Student: The target is an EndoU domain-containing protein from Nocardia.

Target sequence: MPNKTEFPDTDDWEDDKIIDRIVDVAKNPDQPPVLQDNGNWKVNGTRNGVQIEVIVAPDGSVVTGYPIGGEGVVRNDANGDPIK

Starting nanobody, numbered sequentially along the chain: QVQLQESGGGSVQAGGSLKLSCAASGRTISNMAMGWFRQAPGQDREFVATITDDGRTAYADSVKGRFTISRDNAKNTGYLQMNSLKPEDTAVYYCAAIDFVVGTANPFKYYWGQGTQVTVSS

In silico complex, binder last:
Amino acid sequence: MPNKTEFPDTDDWEDDKIIDRIVDVAKNPDQPPVLQDNGNWKVNGTRNGVQIEVIVAPDGSVVTGYPIGGEGVVRNDANGDPIK
Amino acid sequence: QVQLQESGGGSVQAGGSLKLSCAASGRTISNMAMGWFRQAPGQDREFVATITDDGRTAYADSVKGRFTISRDNAKNTGYLQMNSLKPEDTAVYYCAAIDFVVGTANPFKYYWGQGTQVTVSS
């Protein structure tokens, strides 16, 4: 994905583990949730060395989760290519 | 454990105003966020406004500039001032209290009111 961060490309970060950790951050955030201007909630937590940000809708449902930093996190440029 | 009761709904002509109240009982909710949602017939419940325990606010785009959410923690009550009402605002309005309990299986715990009807005629 252009201009997006991606989870590490290792066995410890397969799709089922990514989903489990996003859900766990939503359930057990490391800090209190932060209200966004659009009514969503932003929650954060670190799991297995990766900082994860989860967006929760006003009704409490998980919208998305993505890495914001940490070991092995891949950042992509405008062409969708990894930045070293 | 928390009961919410909405009041202040009714019928009003387009361009009019209403003020909704949401009285909480069972527990003090001063440490919780409060929200307003609405549901028109045949549609999903949609977000209207939220106010945090420390007073930050968020609004749906469709109501921004016309609606104002507020709270009075001494009265354990939230409010929604609705101005410049349009027929599209016709819905059942629900109050919510949102308890964020860190370190639990369900950290986003919602308490819901039973709803109050708002009808805006053209």

Tutor: All structures and binding effects here are computational predictions, with no experimental measurement behind them.

Student: The first trial changes the binder's phenylalanine 108 to isoleucine. In CDR3, that ring rests against the target's Pro33, Trp41, Val43 and Val56. What happens?

Tutor: The edit is predicted to be very damaging, and the nanobody no longer has a reliable placement. Isoleucine is hydrophobic too, but its shorter, branched side chain probably cannot cover this patch as a flat ring does. The starting design remains our template, the best design so far.

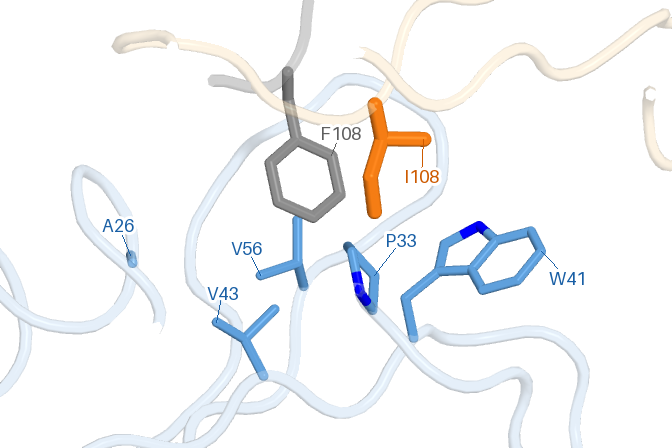
Phenylalanine 108 to isoleucine near target Pro33, Trp41, Val43 and Val56, with the old side chain gray, the new one orange and target residues blue. The close-ups each come from a single predicted structure, whose polar contacts are dashed; the discussion ignores those that don't recur across predictions.

Student: What about alanine 58 to leucine? This CDR2 alanine touches the target's Leu35 and Asp37.

Tutor: Predicted affinity decreases sharply, and no convincing complex forms. A methyl group may be all that fits against this stretch of the target. The template stays.

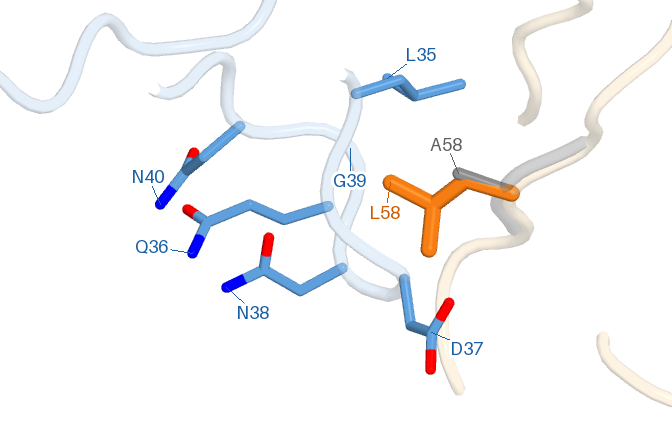
Alanine 58 to leucine, laid onto the template's pose beside target Leu35 through Asn40.

Student: Next, threonine 50 to arginine comes with phenylalanine 100 to leucine. Thr50, in CDR2, meets target Leu35 and Trp41, while Phe100, in CDR3, meets Pro33 and Trp41.

Tutor: The pair is expected to reduce affinity greatly, leaving the binding position uncertain. Arginine may crowd a hydrophobic surface with a long, charged side chain, and leucine gives up an aromatic ring. Either could be responsible, and neither is kept.

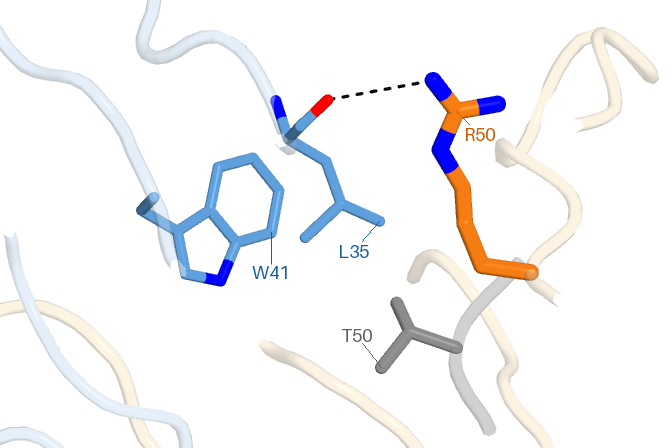
Threonine 50 to arginine, with target Leu35 and Trp41.

Student: And threonine 57 to serine, where the CDR2 threonine only grazes target Leu35?

Tutor: That is predicted to be tolerated, with about the same result as the template. Serine brushes Leu35 just as lightly, so the missing methyl group apparently contributes little. With no gain, the template keeps threonine.

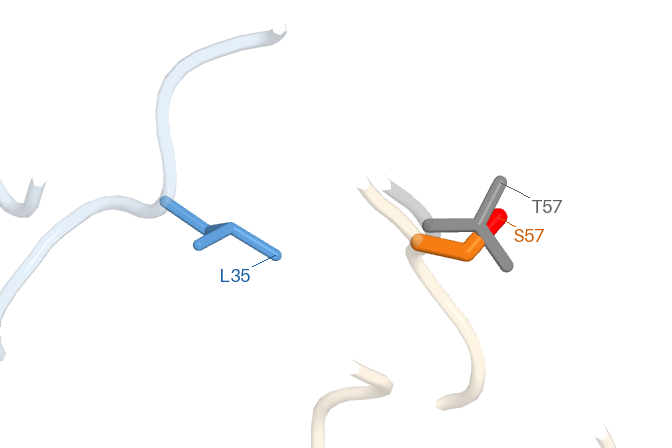
Threonine 57 to serine beside target Leu35.

Student: How does alanine 58 to methionine fare, at that contact with target Leu35 and Asp37?

Tutor: It is predicted to be severely damaging, with no dependable arrangement of the two proteins. Methionine is unbranched and more flexible than leucine, which suggests that the trouble is size rather than shape. Alanine stays.

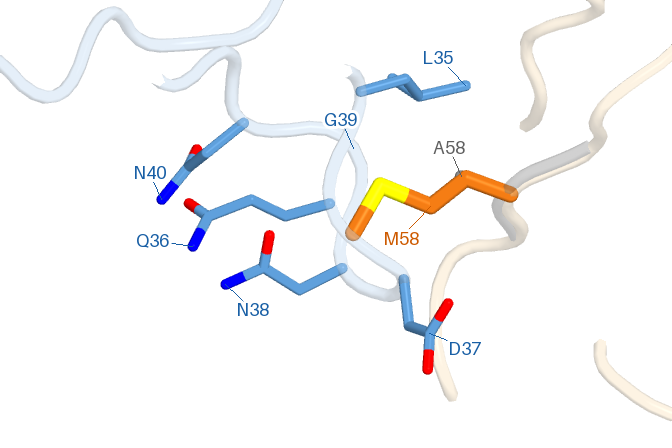
Alanine 58 to methionine, overlaid on the template's pose near target Leu35 through Asn40.

Student: Now threonine 52 to tyrosine. This CDR2 threonine lies against the target's Leu35 and Trp41.

Tutor: Expected affinity falls steeply, and the complex is no longer well defined. A ring might seem a natural partner for Trp41, but the compact threonine already reaches it, so tyrosine probably lacks room. The edit is dropped.

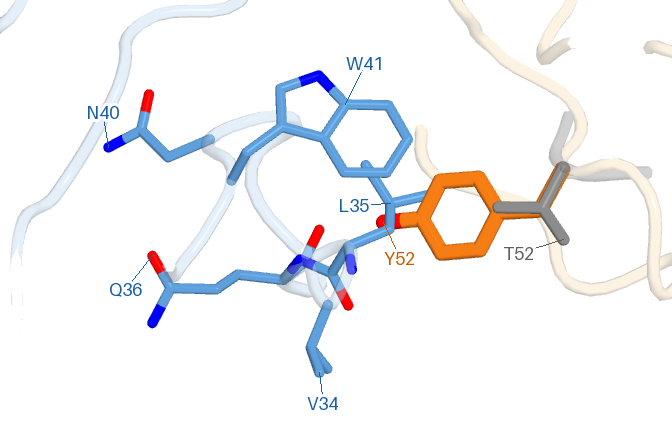
Threonine 52 to tyrosine, placed on the template's pose near target Val34, Leu35, Gln36 and Trp41.

Student: What does alanine 58 to tyrosine do, next to target Leu35 and Asp37?

Tutor: This is also expected to reduce affinity greatly, and the nanobody finds no settled position. Tyrosine's hydroxyl could in principle hydrogen-bond with Asp37, but its bulk likely prevents the close approach that alanine allows. The template is unchanged.

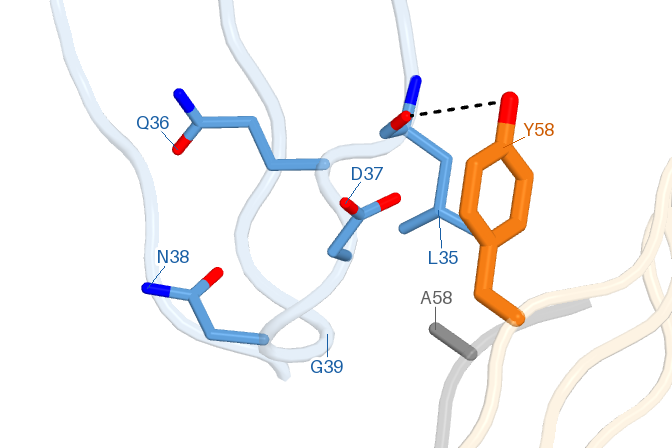
Alanine 58 to tyrosine, with target Leu35 through Gly39.

Student: The next trial pairs arginine 56 to leucine with tyrosine 110 to glutamate. Arg56, in CDR2, skims target Val34 and Leu35. Tyr110, in CDR3, hydrogen-bonds to the backbone of target Pro58 and Gly60 and leans on Asp59 and Gly60.

Tutor: Together they are predicted to be highly damaging, and no trustworthy complex emerges. Glutamate removes the ring and brings a negative charge toward Asp59, which may repel it. This trial cannot separate that from the loss of arginine, and both edits are discarded.

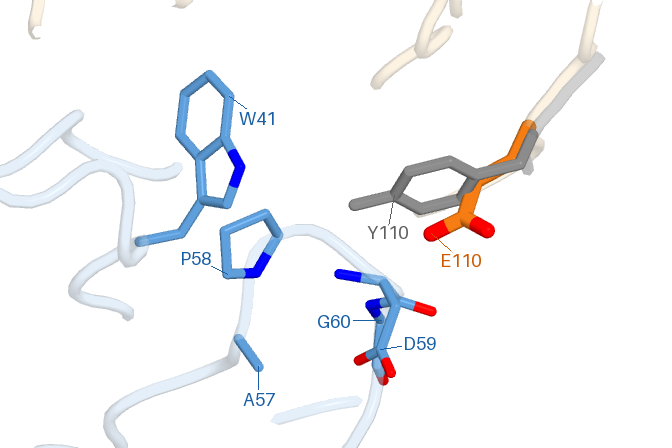
Tyrosine 110 to glutamate, with target Trp41 and Ala57 through Gly60.

Student: What about isoleucine 98 to tryptophan? This CDR3 residue has only a glancing contact with target Trp41.

Tutor: Predicted affinity decreases greatly, and the placement becomes unreliable. A light contact need not mean spare room: tryptophan might crowd the interface or disturb the loop, though the contacts do not reveal which. Isoleucine stays.

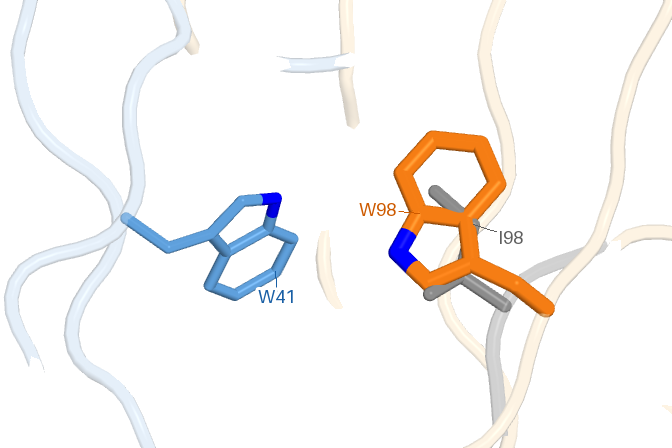
Isoleucine 98 to tryptophan beside target Trp41.

Student: Suppose threonine 57 to serine, at the edge of target Leu35, joins tyrosine 110 to glutamate, against target Pro58, Asp59 and Gly60.

Tutor: The combination is predicted to be very damaging, again without a clear binding position. Because serine alone is tolerated, glutamate is the likely cause, whether through its charge or the loss of tyrosine's contacts. Neither edit carries forward.

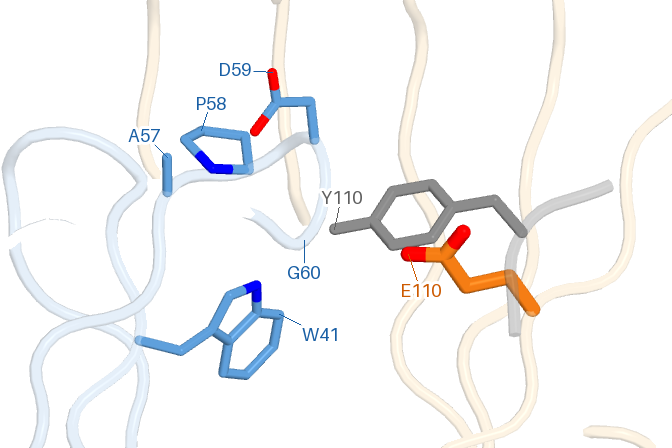
Tyrosine 110 to glutamate near target Pro58, Asp59 and Gly60.

Student: Then comes phenylalanine 108 to tryptophan, on the target patch of Pro33, Trp41, Val43 and Val56.

Tutor: This edit is expected to enhance affinity, and it becomes the template. Tryptophan keeps those contacts and adds a hydrogen bond to the backbone of target Ala26, although the binder's Pro107 loses touch with target Pro29. The indole probably suits the site because it offers both a broad aromatic face and an NH donor.

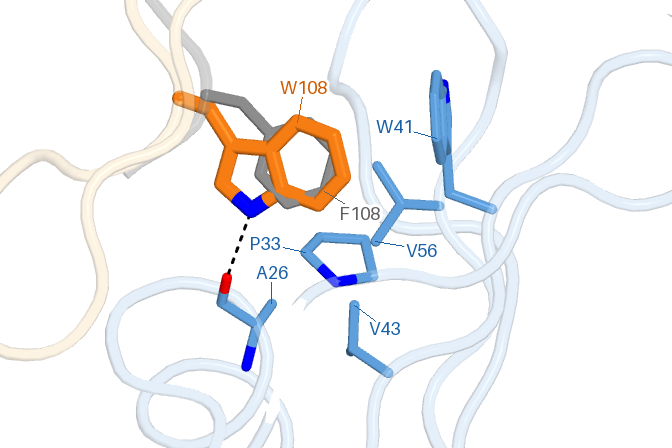
Phenylalanine 108 to tryptophan, with target Ala26, Pro33, Trp41, Val43 and Val56.

Student: On this template, what does alanine 58 to leucine do where alanine meets target Leu35 and Asp37?

Tutor: Once more, predicted affinity decreases sharply and the complex is poorly defined. Tryptophan at 108 does not appear to offset crowding in CDR2, so alanine stays.

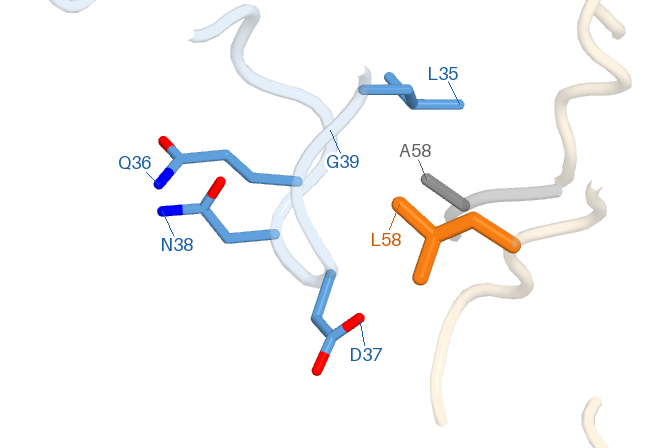
Alanine 58 to leucine near target Leu35 through Gly39.

Student: Next are threonine 52 to tryptophan and tryptophan 108 to methionine. Thr52 touches target Leu35 and Trp41, while Trp108 covers Pro33, Trp41, Val43 and Val56 and hydrogen-bonds to Ala26.

Tutor: They are expected to reduce affinity severely, leaving no credible placement. Both echo earlier trials, adding bulk at 52 and removing the ring at 108, but their shares cannot be separated. The template holds.

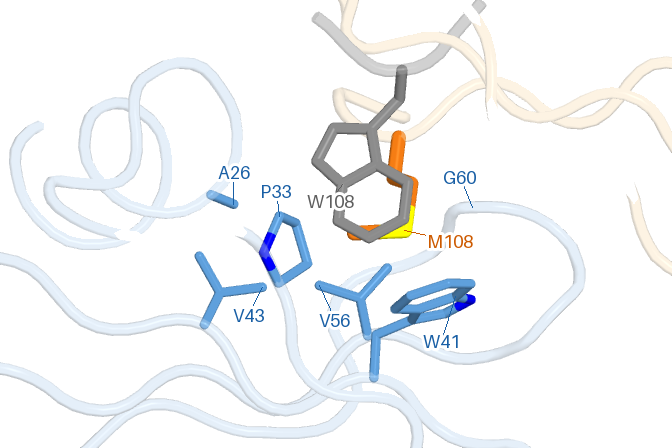
Tryptophan 108 to methionine, with target Ala26, Pro33, Trp41, Val43, Val56 and Gly60.

Student: What about lysine 109 to leucine with tyrosine 110 to phenylalanine? Lys109, in CDR3, has no lasting target contact. Tyr110 rests along target Pro58, Asp59 and Gly60, hydrogen-bonding to the backbone of Pro58 and Gly60.

Tutor: The pair is predicted to be advantageous, and both edits enter the template. Leu109 makes no persistent contact either, and Phe110 touches only Asp59, without the hydrogen bonds. Elsewhere, the binder's Tyr59 gains a backbone-to-backbone hydrogen bond with target Asp37, and Trp108 trades Val43 for Gly60. The nanobody may be settling a little differently, but neither edit can be credited alone.

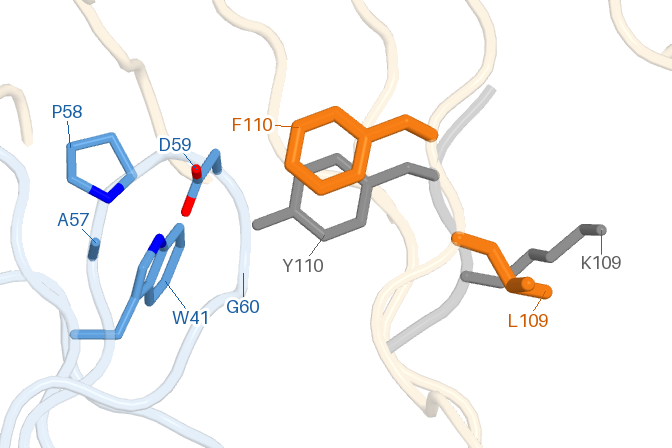
Lysine 109 to leucine and tyrosine 110 to phenylalanine, with target Trp41 and Ala57 through Gly60.

Student: Now alanine 58 to isoleucine, beside target Leu35 and Asp37, comes with alanine 105 to glycine, a CDR3 position that just brushes target Lys27.

Tutor: Predicted affinity decreases greatly, and the binding arrangement is uncertain. Isoleucine fits the pattern of crowding at 58, though glycine could also loosen CDR3. Neither is kept.

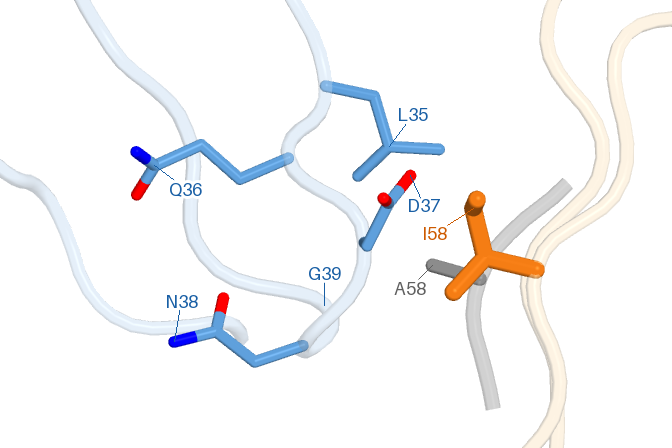
Alanine 58 to isoleucine, with target Leu35 through Gly39.

Student: And phenylalanine 110 to threonine, where the ring lies against target Asp59?

Tutor: That is predicted to be very damaging. Threonine makes no sustained target contact, and the bond between binder Tyr59 and target Asp37 disappears. Trp108 loses Gly60, while Phe100 shifts from Pro29 to Trp41. The ring at 110 seems to help seat the wider interface, so it stays.

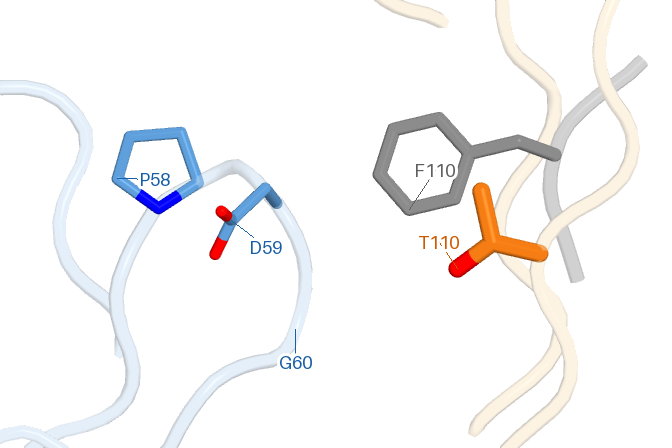
Phenylalanine 110 to threonine, with target Pro58, Asp59 and Gly60.

Student: Which design is best overall?

Tutor: The one carrying Trp108, Leu109 and Phe110. Its predicted affinity is far above the starting design's, though confidence in its modelled interface is only moderate.

Final sequence: QVQLQESGGGSVQAGGSLKLSCAASGRTISNMAMGWFRQAPGQDREFVATITDDGRTAYADSVKGRFTISRDNAKNTGYLQMNSLKPEDTAVYYCAAIDFVVGTANPWLFYWGQGTQVTVSS

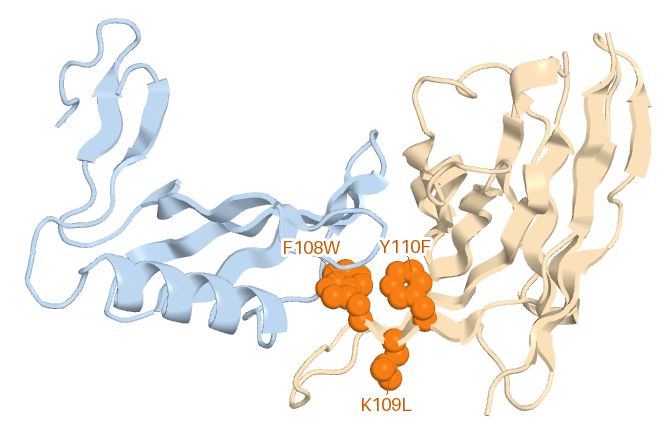
The whole final complex, with the target pale blue, the binder pale orange and side chains that differ from the start as orange spheres.

Student: What does this target want from a binder?

Tutor: The predictions favor a large aromatic residue at binder position 108, with tryptophan the best tried, against target Pro33, Trp41 and Val56. They also favor a ring at 110 beside target Asp59, where the hydroxyl appears dispensable, at least alongside Leu109.

In CDR2, they favor compact side chains: alanine at 58 against target Leu35 and Asp37, and threonine at 52 against Leu35 and Trp41. Position 57 accepts serine or threonine. The final model also has binder Thr50 and Ala33 on target Trp41, Phe100 on Pro29 and Pro33, and framework Phe37 and Phe47 on Pro58, though none of these is varied alone.

The predictions argue against extra bulk at 52, 58 or 98, against giving up the ring at 108, and against an acidic or small side chain at 110.